Minibinder design against CheW

The target was the purine-binding chemotaxis protein CheW from Enterocloster.

Target sequence: MQADYERELLGFTGRERNYAVELSYVEEICFDIKISKIPCLPHYFIGMFHYRGAILPVAQLEEQSKDEQKRQVLLVLSCNGYRLGVVIPGDPYVISFEELKRIEHPEQPEFEGVWKVQDILRAGRGLTFLLDVEKTVEAMVIYK

Starting binder sequence: EKYLKIDVDGYNVVVEGYEEDDKIIVEIYVYDEDGNVLYDQLVFDKDTPPEQIIFAILETANDLLRELRRRR

The two are predicted to dock like this:
Amino acid sequence: MQADYERELLGFTGRERNYAVELSYVEEICFDIKISKIPCLPHYFIGMFHYRGAILPVAQLEEQSKDEQKRQVLLVLSCNGYRLGVVIPGDPYVISFEELKRIEHPEQPEFEGVWKVQDILRAGRGLTFLLDVEKTVEAMVIYK
Amino acid sequence: EKYLKIDVDGYNVVVEGYEEDDKIIVEIYVYDEDGNVLYDQLVFDKDTPPEQIIFAILETANDLLRELRRRR
Repeated sequence: MQADYERELLGFTGRERNYAVELSYVEEICFDIKISKIPCLPHYFIGMFHYRGAILPVAQLEEQSKDEQKRQVLLVLSCNGYRLGVVIPGDPYVISFEELKRIEHPEQPEFEGVWKVQDILRAGRGLTFLLDVEKTVEAMVIYK
Repeated sequence: EKYLKIDVDGYNVVVEGYEEDDKIIVEIYVYDEDGNVLYDQLVFDKDTPPEQIIFAILETANDLLRELRRRR
């Protein structure tokens, strides 16, 4: 049951790349959000988000245009007791296990900021960067 | 000097930061509606990655929120 669910991905398409995360890390998809901006941060962090009585950091994969900022969609990712908000471009879509084909093994691309990549797949809308949520969150935590 | 103010369920969270020598000092206050306050301070080396600073600040703020709620 959980193993089948953990193989499904949530995909989303940016201006530069297609991305996905394992669906098991997605706690909630939030619409019509209000992000409190934090000045002087690296561009991959845009602020914080009040979520169920807590404050979450909010990251982005690509800088959003003013039009995109009017209709932001936020993923609440949960991993090992930590939560991270991610503003994504466009509406997300489910990529089922039957649509996944591992067809390339390129060198791990370098992203600016905090994002780690687990693999590159042919899924959904073509070549898709599967983000490594666990390693991404682990890189942010000081207290081990 | 940088600061952040946010309202969380009627609590006000205030974060202030400044640099001193080779350190980054961050002060975090959480206020309830009755004026009660909790406070904590974080100290980082200047070369601490920003993402780690942000995570530590928010973890601390959430701890103070939980503690202030628990006292009610």

All structures and outcomes here were predicted by a model, and no binding was measured.

Candidate 1. L4F changed a leucine in the binder's first strand that lay against target I38 and M48. The change was predicted to improve binding and was kept. F4 touched the same two residues, while binder Y3 gained contacts with target I38 and P39, and binder I54 with target I38. The larger aromatic ring probably filled this hydrophobic patch more completely.

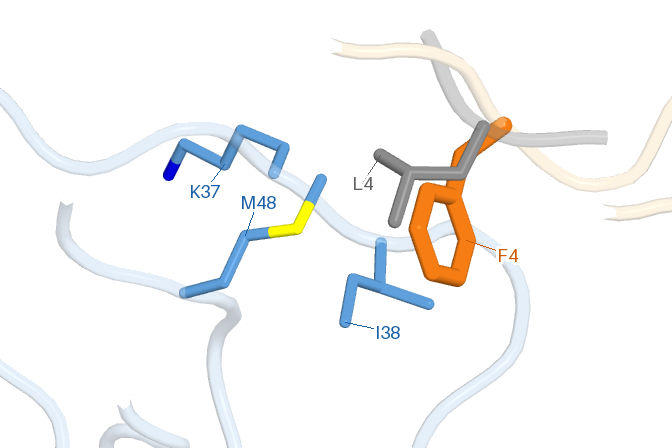
L4F beside target K37, I38 and M48, with the old side chain gray, the new one orange and target residues blue. Here and below, any dashes link polar atoms that lie close in one sampled model; the text follows the consensus of the predictions, so the two can differ.

Candidate 2. I54L altered a binder helix residue that rested on target I38 and L41. It scored below the best design so far and was dropped. L54 met target F45 instead, and binder Y3 lost target I38 and P39. The two side chains are equal in size, so the branching of isoleucine probably fitted better.

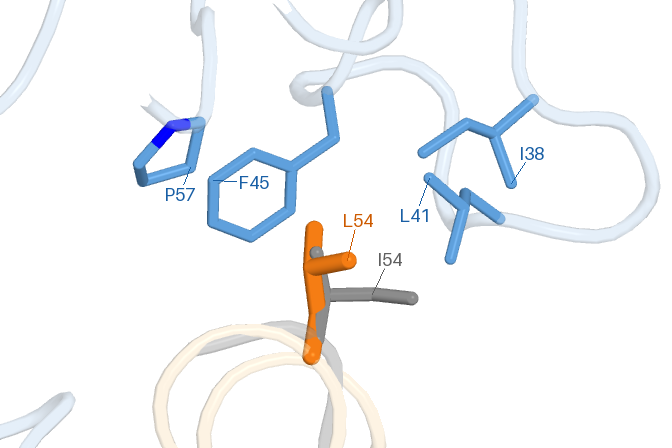
I54L with target I38, L41, F45 and P57.

Candidate 3. N62M replaced a helix asparagine that touched target A54 and hydrogen-bonded to the backbone of target I55. It was predicted to impair binding greatly and was discarded. The model could not place the binder reliably. Methionine lacks the amide that made the hydrogen bond, a plausible cause.

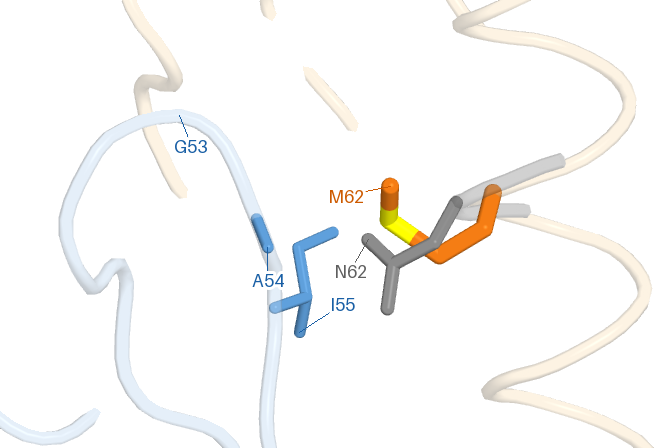
N62M with target G53, A54 and I55.

Candidate 4. E51H+Q52M+L65A changed three helix residues. Binder E51 had hydrogen-bonded to target Y44 and touched V114 and M140; binder Q52 had hydrogen-bonded to the target's A139 backbone and touched M140 and I142; binder L65 had leaned on target I55. The candidate scored far below the best design so far and was dropped. No dependable binding arrangement emerged, and the loss could not be assigned to one change.

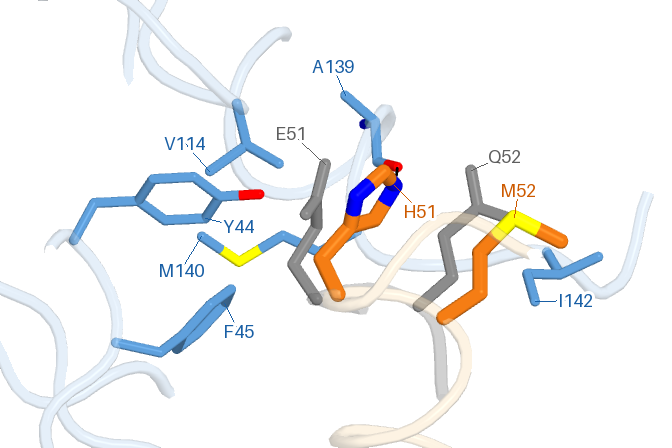
E51H and Q52M with target Y44, V114, A139, M140 and I142.

Candidate 5. L58K put lysine in place of a helix leucine that sat against target M48, I55 and P57. It was predicted to impair binding severely and was not kept. K58 retained target I55 and P57 but lost M48, and several strand contacts shifted. Placing a charge among nonpolar side chains was the likely cost.

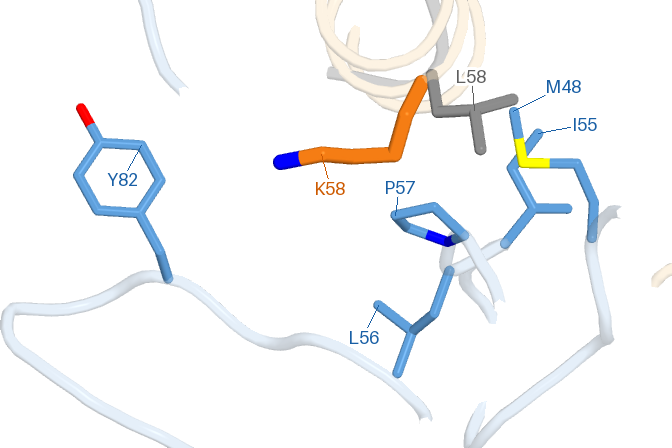
L58K with target M48, I55, L56, P57 and Y82.

Candidate 6. P50S replaced the proline at the start of the binder helix, which touched target P42. It scored far below the best design so far and was discarded. S50 still reached target P42, but binder Y3 lost target I38 and P39, and binder E51 lost target V114. The rigid, nonpolar ring may have both steadied the helix and suited the target's proline.

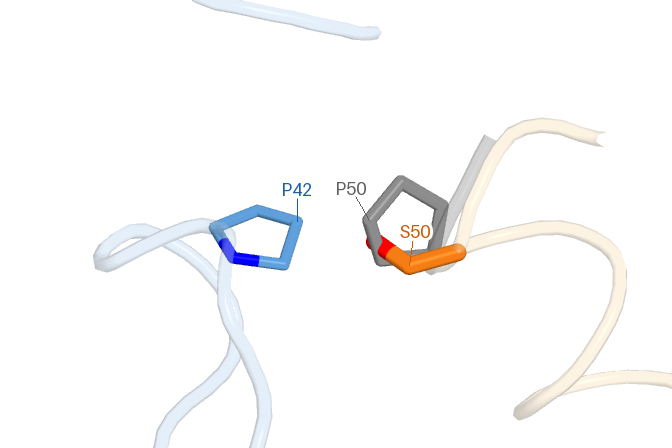
P50S next to target P42.

Candidate 7. V8N+D9Y+P50Y spanned the first strand, the following loop and the helix. Binder V8 had rested on target H50 and I55, binder D9 had grazed target H50 and G53, and binder P50 had met target P42. The set was predicted to impair binding greatly and was dropped. The binder's placement was too uncertain to read contacts from. Losing proline may have contributed, as in candidate 6, but no change was isolated.

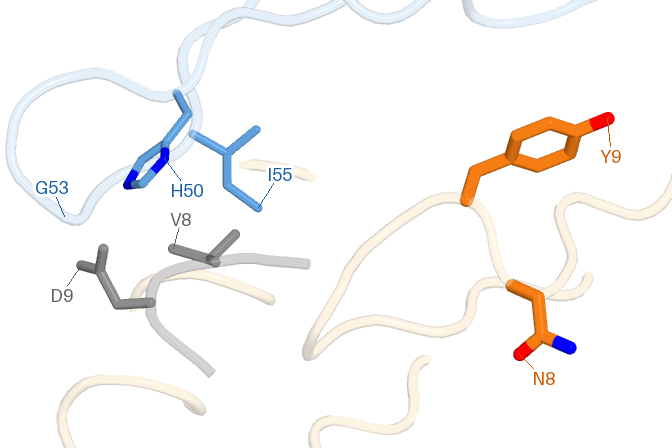
V8N and D9Y, laid onto the earlier design's pose, with target H50, G53 and I55.

Candidate 8. V13I+Q52M+N62I changed a second-strand valine that brushed target I55, and the two helix residues that hydrogen-bonded to the target backbone at A139 and I55. It scored far below the best design so far and was not kept. The binder shifted: its I13 skimmed target M48 and I55, its M52 had no lasting contact, and its I62 only grazed target I55. The two hydrogen bonds may have helped position the helix, though their effects could not be separated.

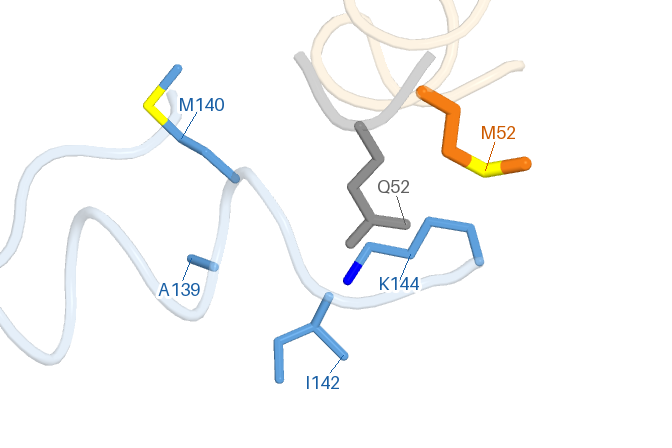
Q52M with target A139, M140, I142 and K144.

Candidate 9. E1G+E51G+Q52Y changed the binder's first residue, which had no regular target partner, and the helix pair that hydrogen-bonded to target Y44 and A139. It scored about level with the best design so far and was not adopted. G51 lightly touched target P42, Y44, M140 and V141, and Y52 lay on target V141. Binder P49 and P50 reached target I142 and K144, respectively. New packing may have offset the lost contacts.

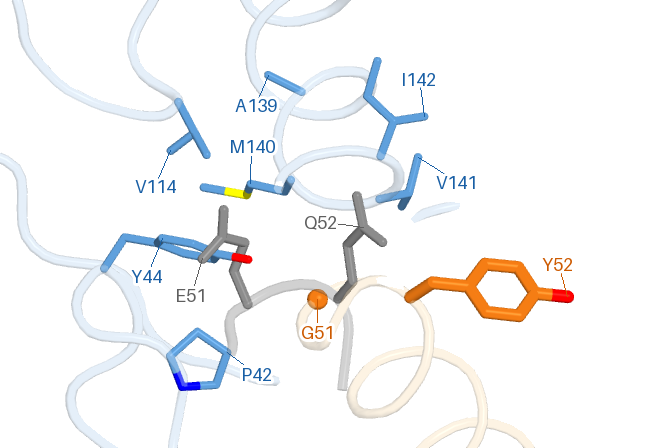
E51G and Q52Y with target P42, Y44, A139, M140 and V141.

Candidate 10. K5E reversed the charge of a first-strand residue that made no consistent contact with the target. It scored above the best design so far and was carried forward with L4F. E5 made no consistent contact either, so the contacts did not explain the gain.

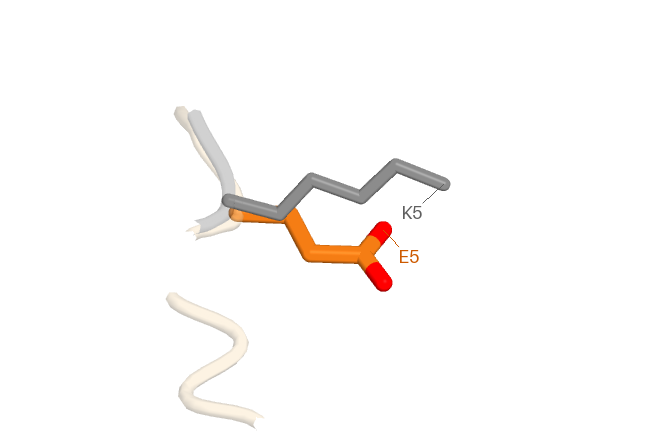
K5E, with no target residue near enough to draw.

Candidate 11. L58A shortened the helix leucine that touched target M48, I55 and P57. It was predicted to leave binding about unchanged and was not adopted. A58 kept only target M48. Binder F4 gained target I55 and binder I6 gained target S36 and H50, while binder Y3 lost target I38 and P39. Beside L58K, this suggested that nonpolar character mattered more here than size.

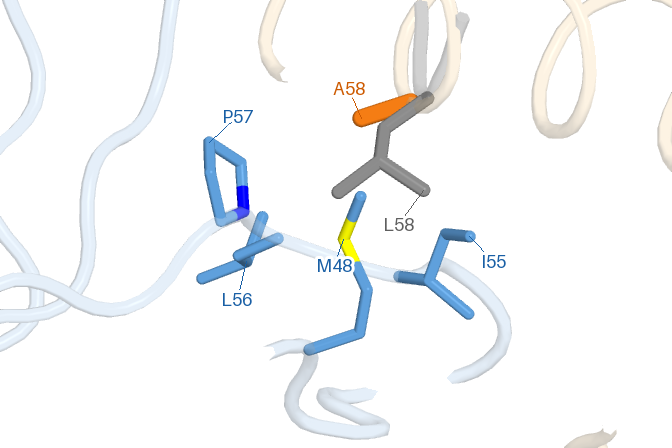
L58A with target M48, I55, L56 and P57.

Candidate 12. Y3R+Q52Y+L65Y changed one strand and two helix residues. Binder Y3 had touched target I38 and P39 and hydrogen-bonded to the latter's backbone, binder Q52 had engaged target A139, M140 and I142, and binder L65 had met target I55. The candidate scored far below the best design so far and was discarded. The model found no convincing placement. Q52Y had been tolerated in candidate 9, but with different partners, so the cause stayed unresolved.

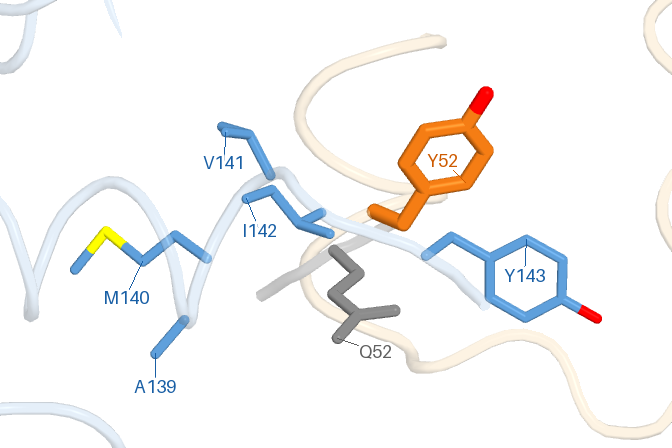
Q52Y with target A139, M140, V141, I142 and Y143.

Candidate 13. G17I added a side chain at a second-strand position with no stable target contact. It was predicted to impair binding and was dropped. I17 also found no target partner. Binder K2 and V13 gained target C40 and I55, respectively, while binder Y3 lost target I38 and P39. The added bulk may have disturbed the binder's own fold.

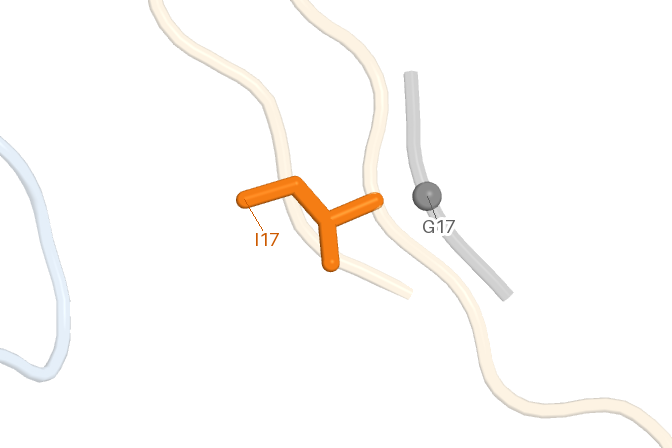
G17I, with no target residue within drawing distance.

Candidate 14. Y3R+F4M+R72Q replaced two first-strand aromatics, which together covered target I38, P39 and M48, and the terminal arginine, which had no lasting contact. It scored far below the best design so far and was not kept. R3 only brushed target P39, M4 left target M48 and lay along S36 to P39, and Q72 remained unengaged. Lost aromatic packing was a plausible reason, though no change was tested alone.

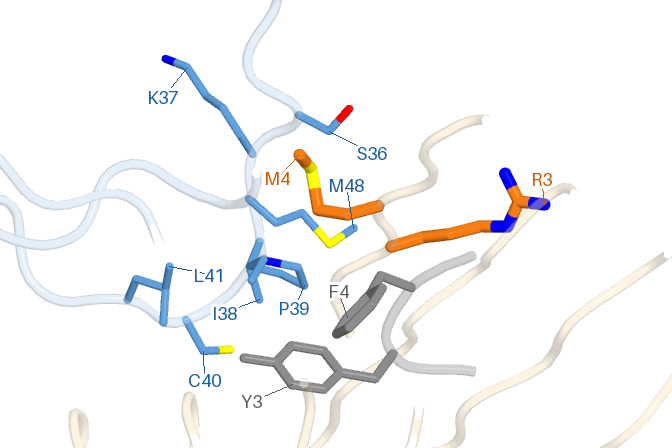
F4M and Y3R with target S36, K37, I38, P39 and M48.

Candidate 15. E51G+Q52K+L58A changed three helix residues. Binder E51 had hydrogen-bonded to target Y44 and touched F45, V114 and M140; binder Q52 had engaged target A139, M140 and I142; binder L58 had covered target M48, I55 and P57. The set was predicted to improve binding and was kept. G51 formed a backbone-to-backbone hydrogen bond with target M140, K52 lay against target V141, and A58 touched target M48 and P57. Binder F4 gained target I55 and binder I6 gained target S36 and F49, while binder Y3 lost its contacts. Smaller residues at 51 and 58 may have let the helix settle closer. L58A alone had been neutral, as had another set containing E51G, so the credit went to the combination.

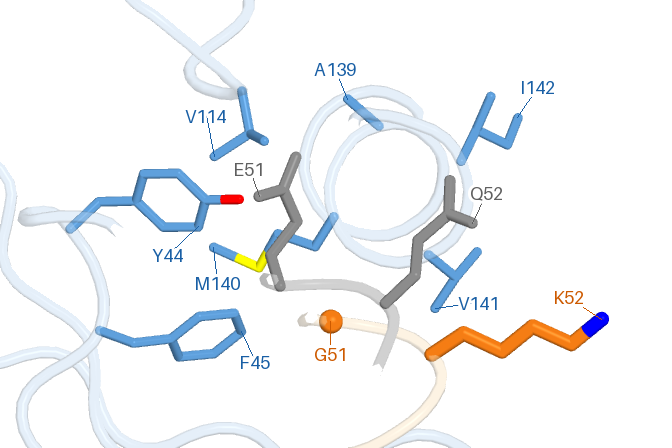
E51G and Q52K with target Y44, A139, M140, V141 and I142.

Candidate 16. N62A trimmed the helix asparagine that touched target A54 and hydrogen-bonded to the target's I55 backbone. It scored below the best design so far and was dropped. A62 had no persistent contact, and binder D47 lost its packing against target K144, although binder D9 gained a hydrogen bond to target H50. As with methionine and isoleucine here, the missing amide probably counted against it.

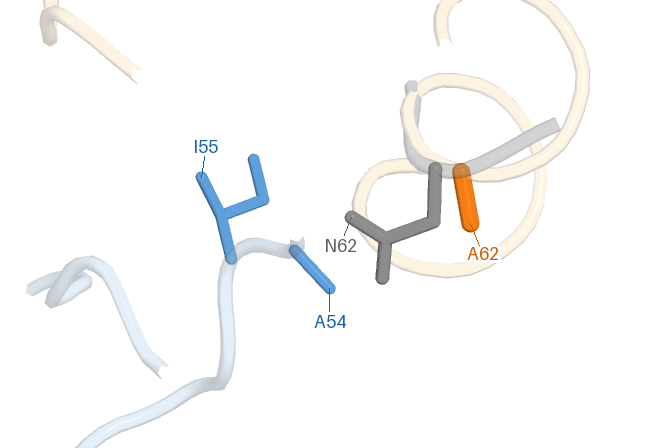
N62A with target A54 and I55.

Candidate 17. E5G+I6Q+D47S changed two first-strand residues and a loop residue. Binder E5 had grazed target S36, binder I6 had contacted target S36, F49, H50 and I55, and binder D47 had touched target K144 and hydrogen-bonded to it through its own backbone. The set was predicted to impair binding and was discarded. G5 still grazed target S36, Q6 hydrogen-bonded to target S36 and the K34 backbone, and S47 lost steady contact. The new polar bonds apparently did not repay the lost packing, but no single change could be blamed.

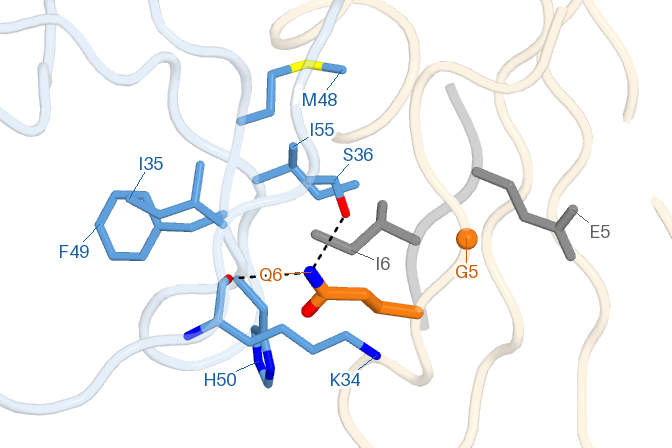
I6Q and E5G with target K34, S36, F49, H50 and I55.

The best design overall was candidate 15, carrying L4F+K5E+E51G+Q52K+L58A. It scored far above the starting design, and its interface was predicted with confidence.

Final binder sequence: EKYFEIDVDGYNVVVEGYEEDDKIIVEIYVYDEDGNVLYDQLVFDKDTPPGKIIFAIAETANDLLRELRRRR

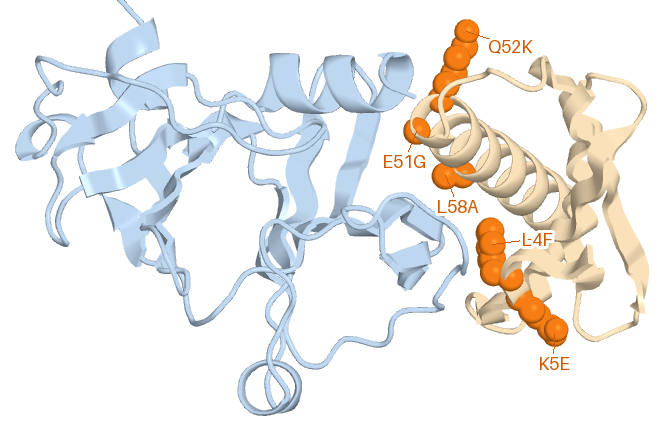
The final complex, with the target pale blue, the binder pale orange and side chains that differ from the start as orange spheres.

For this target, the predictions favored a largely nonpolar face built from one strand and one helix. On the binder strand, they favored aromatic F4 against target I38, M48 and I55, with aliphatic I6 and V8 near target H50. On the helix, they favored proline at 50 against target P42 and isoleucine at 54 against target L41 and P57. G51, K52 and A58 were favored as a set. Binder F55, never varied, covered target P57, Y82, L84, M140 and V141. Glutamate was preferred to lysine at binder position 5, for no evident reason.

Hydrogen bonds to the target backbone accompanied this packing: binder G51 to target M140, binder N62 to target I55, and the untested binder R69 to target G53. The predictions argued against replacing binder N62 or P50, putting lysine at 58, leucine at 54 or a bulky residue at 17, and, less certainly because those changes came in groups, making positions 6 and 8 polar or removing the first strand's aromatic rings.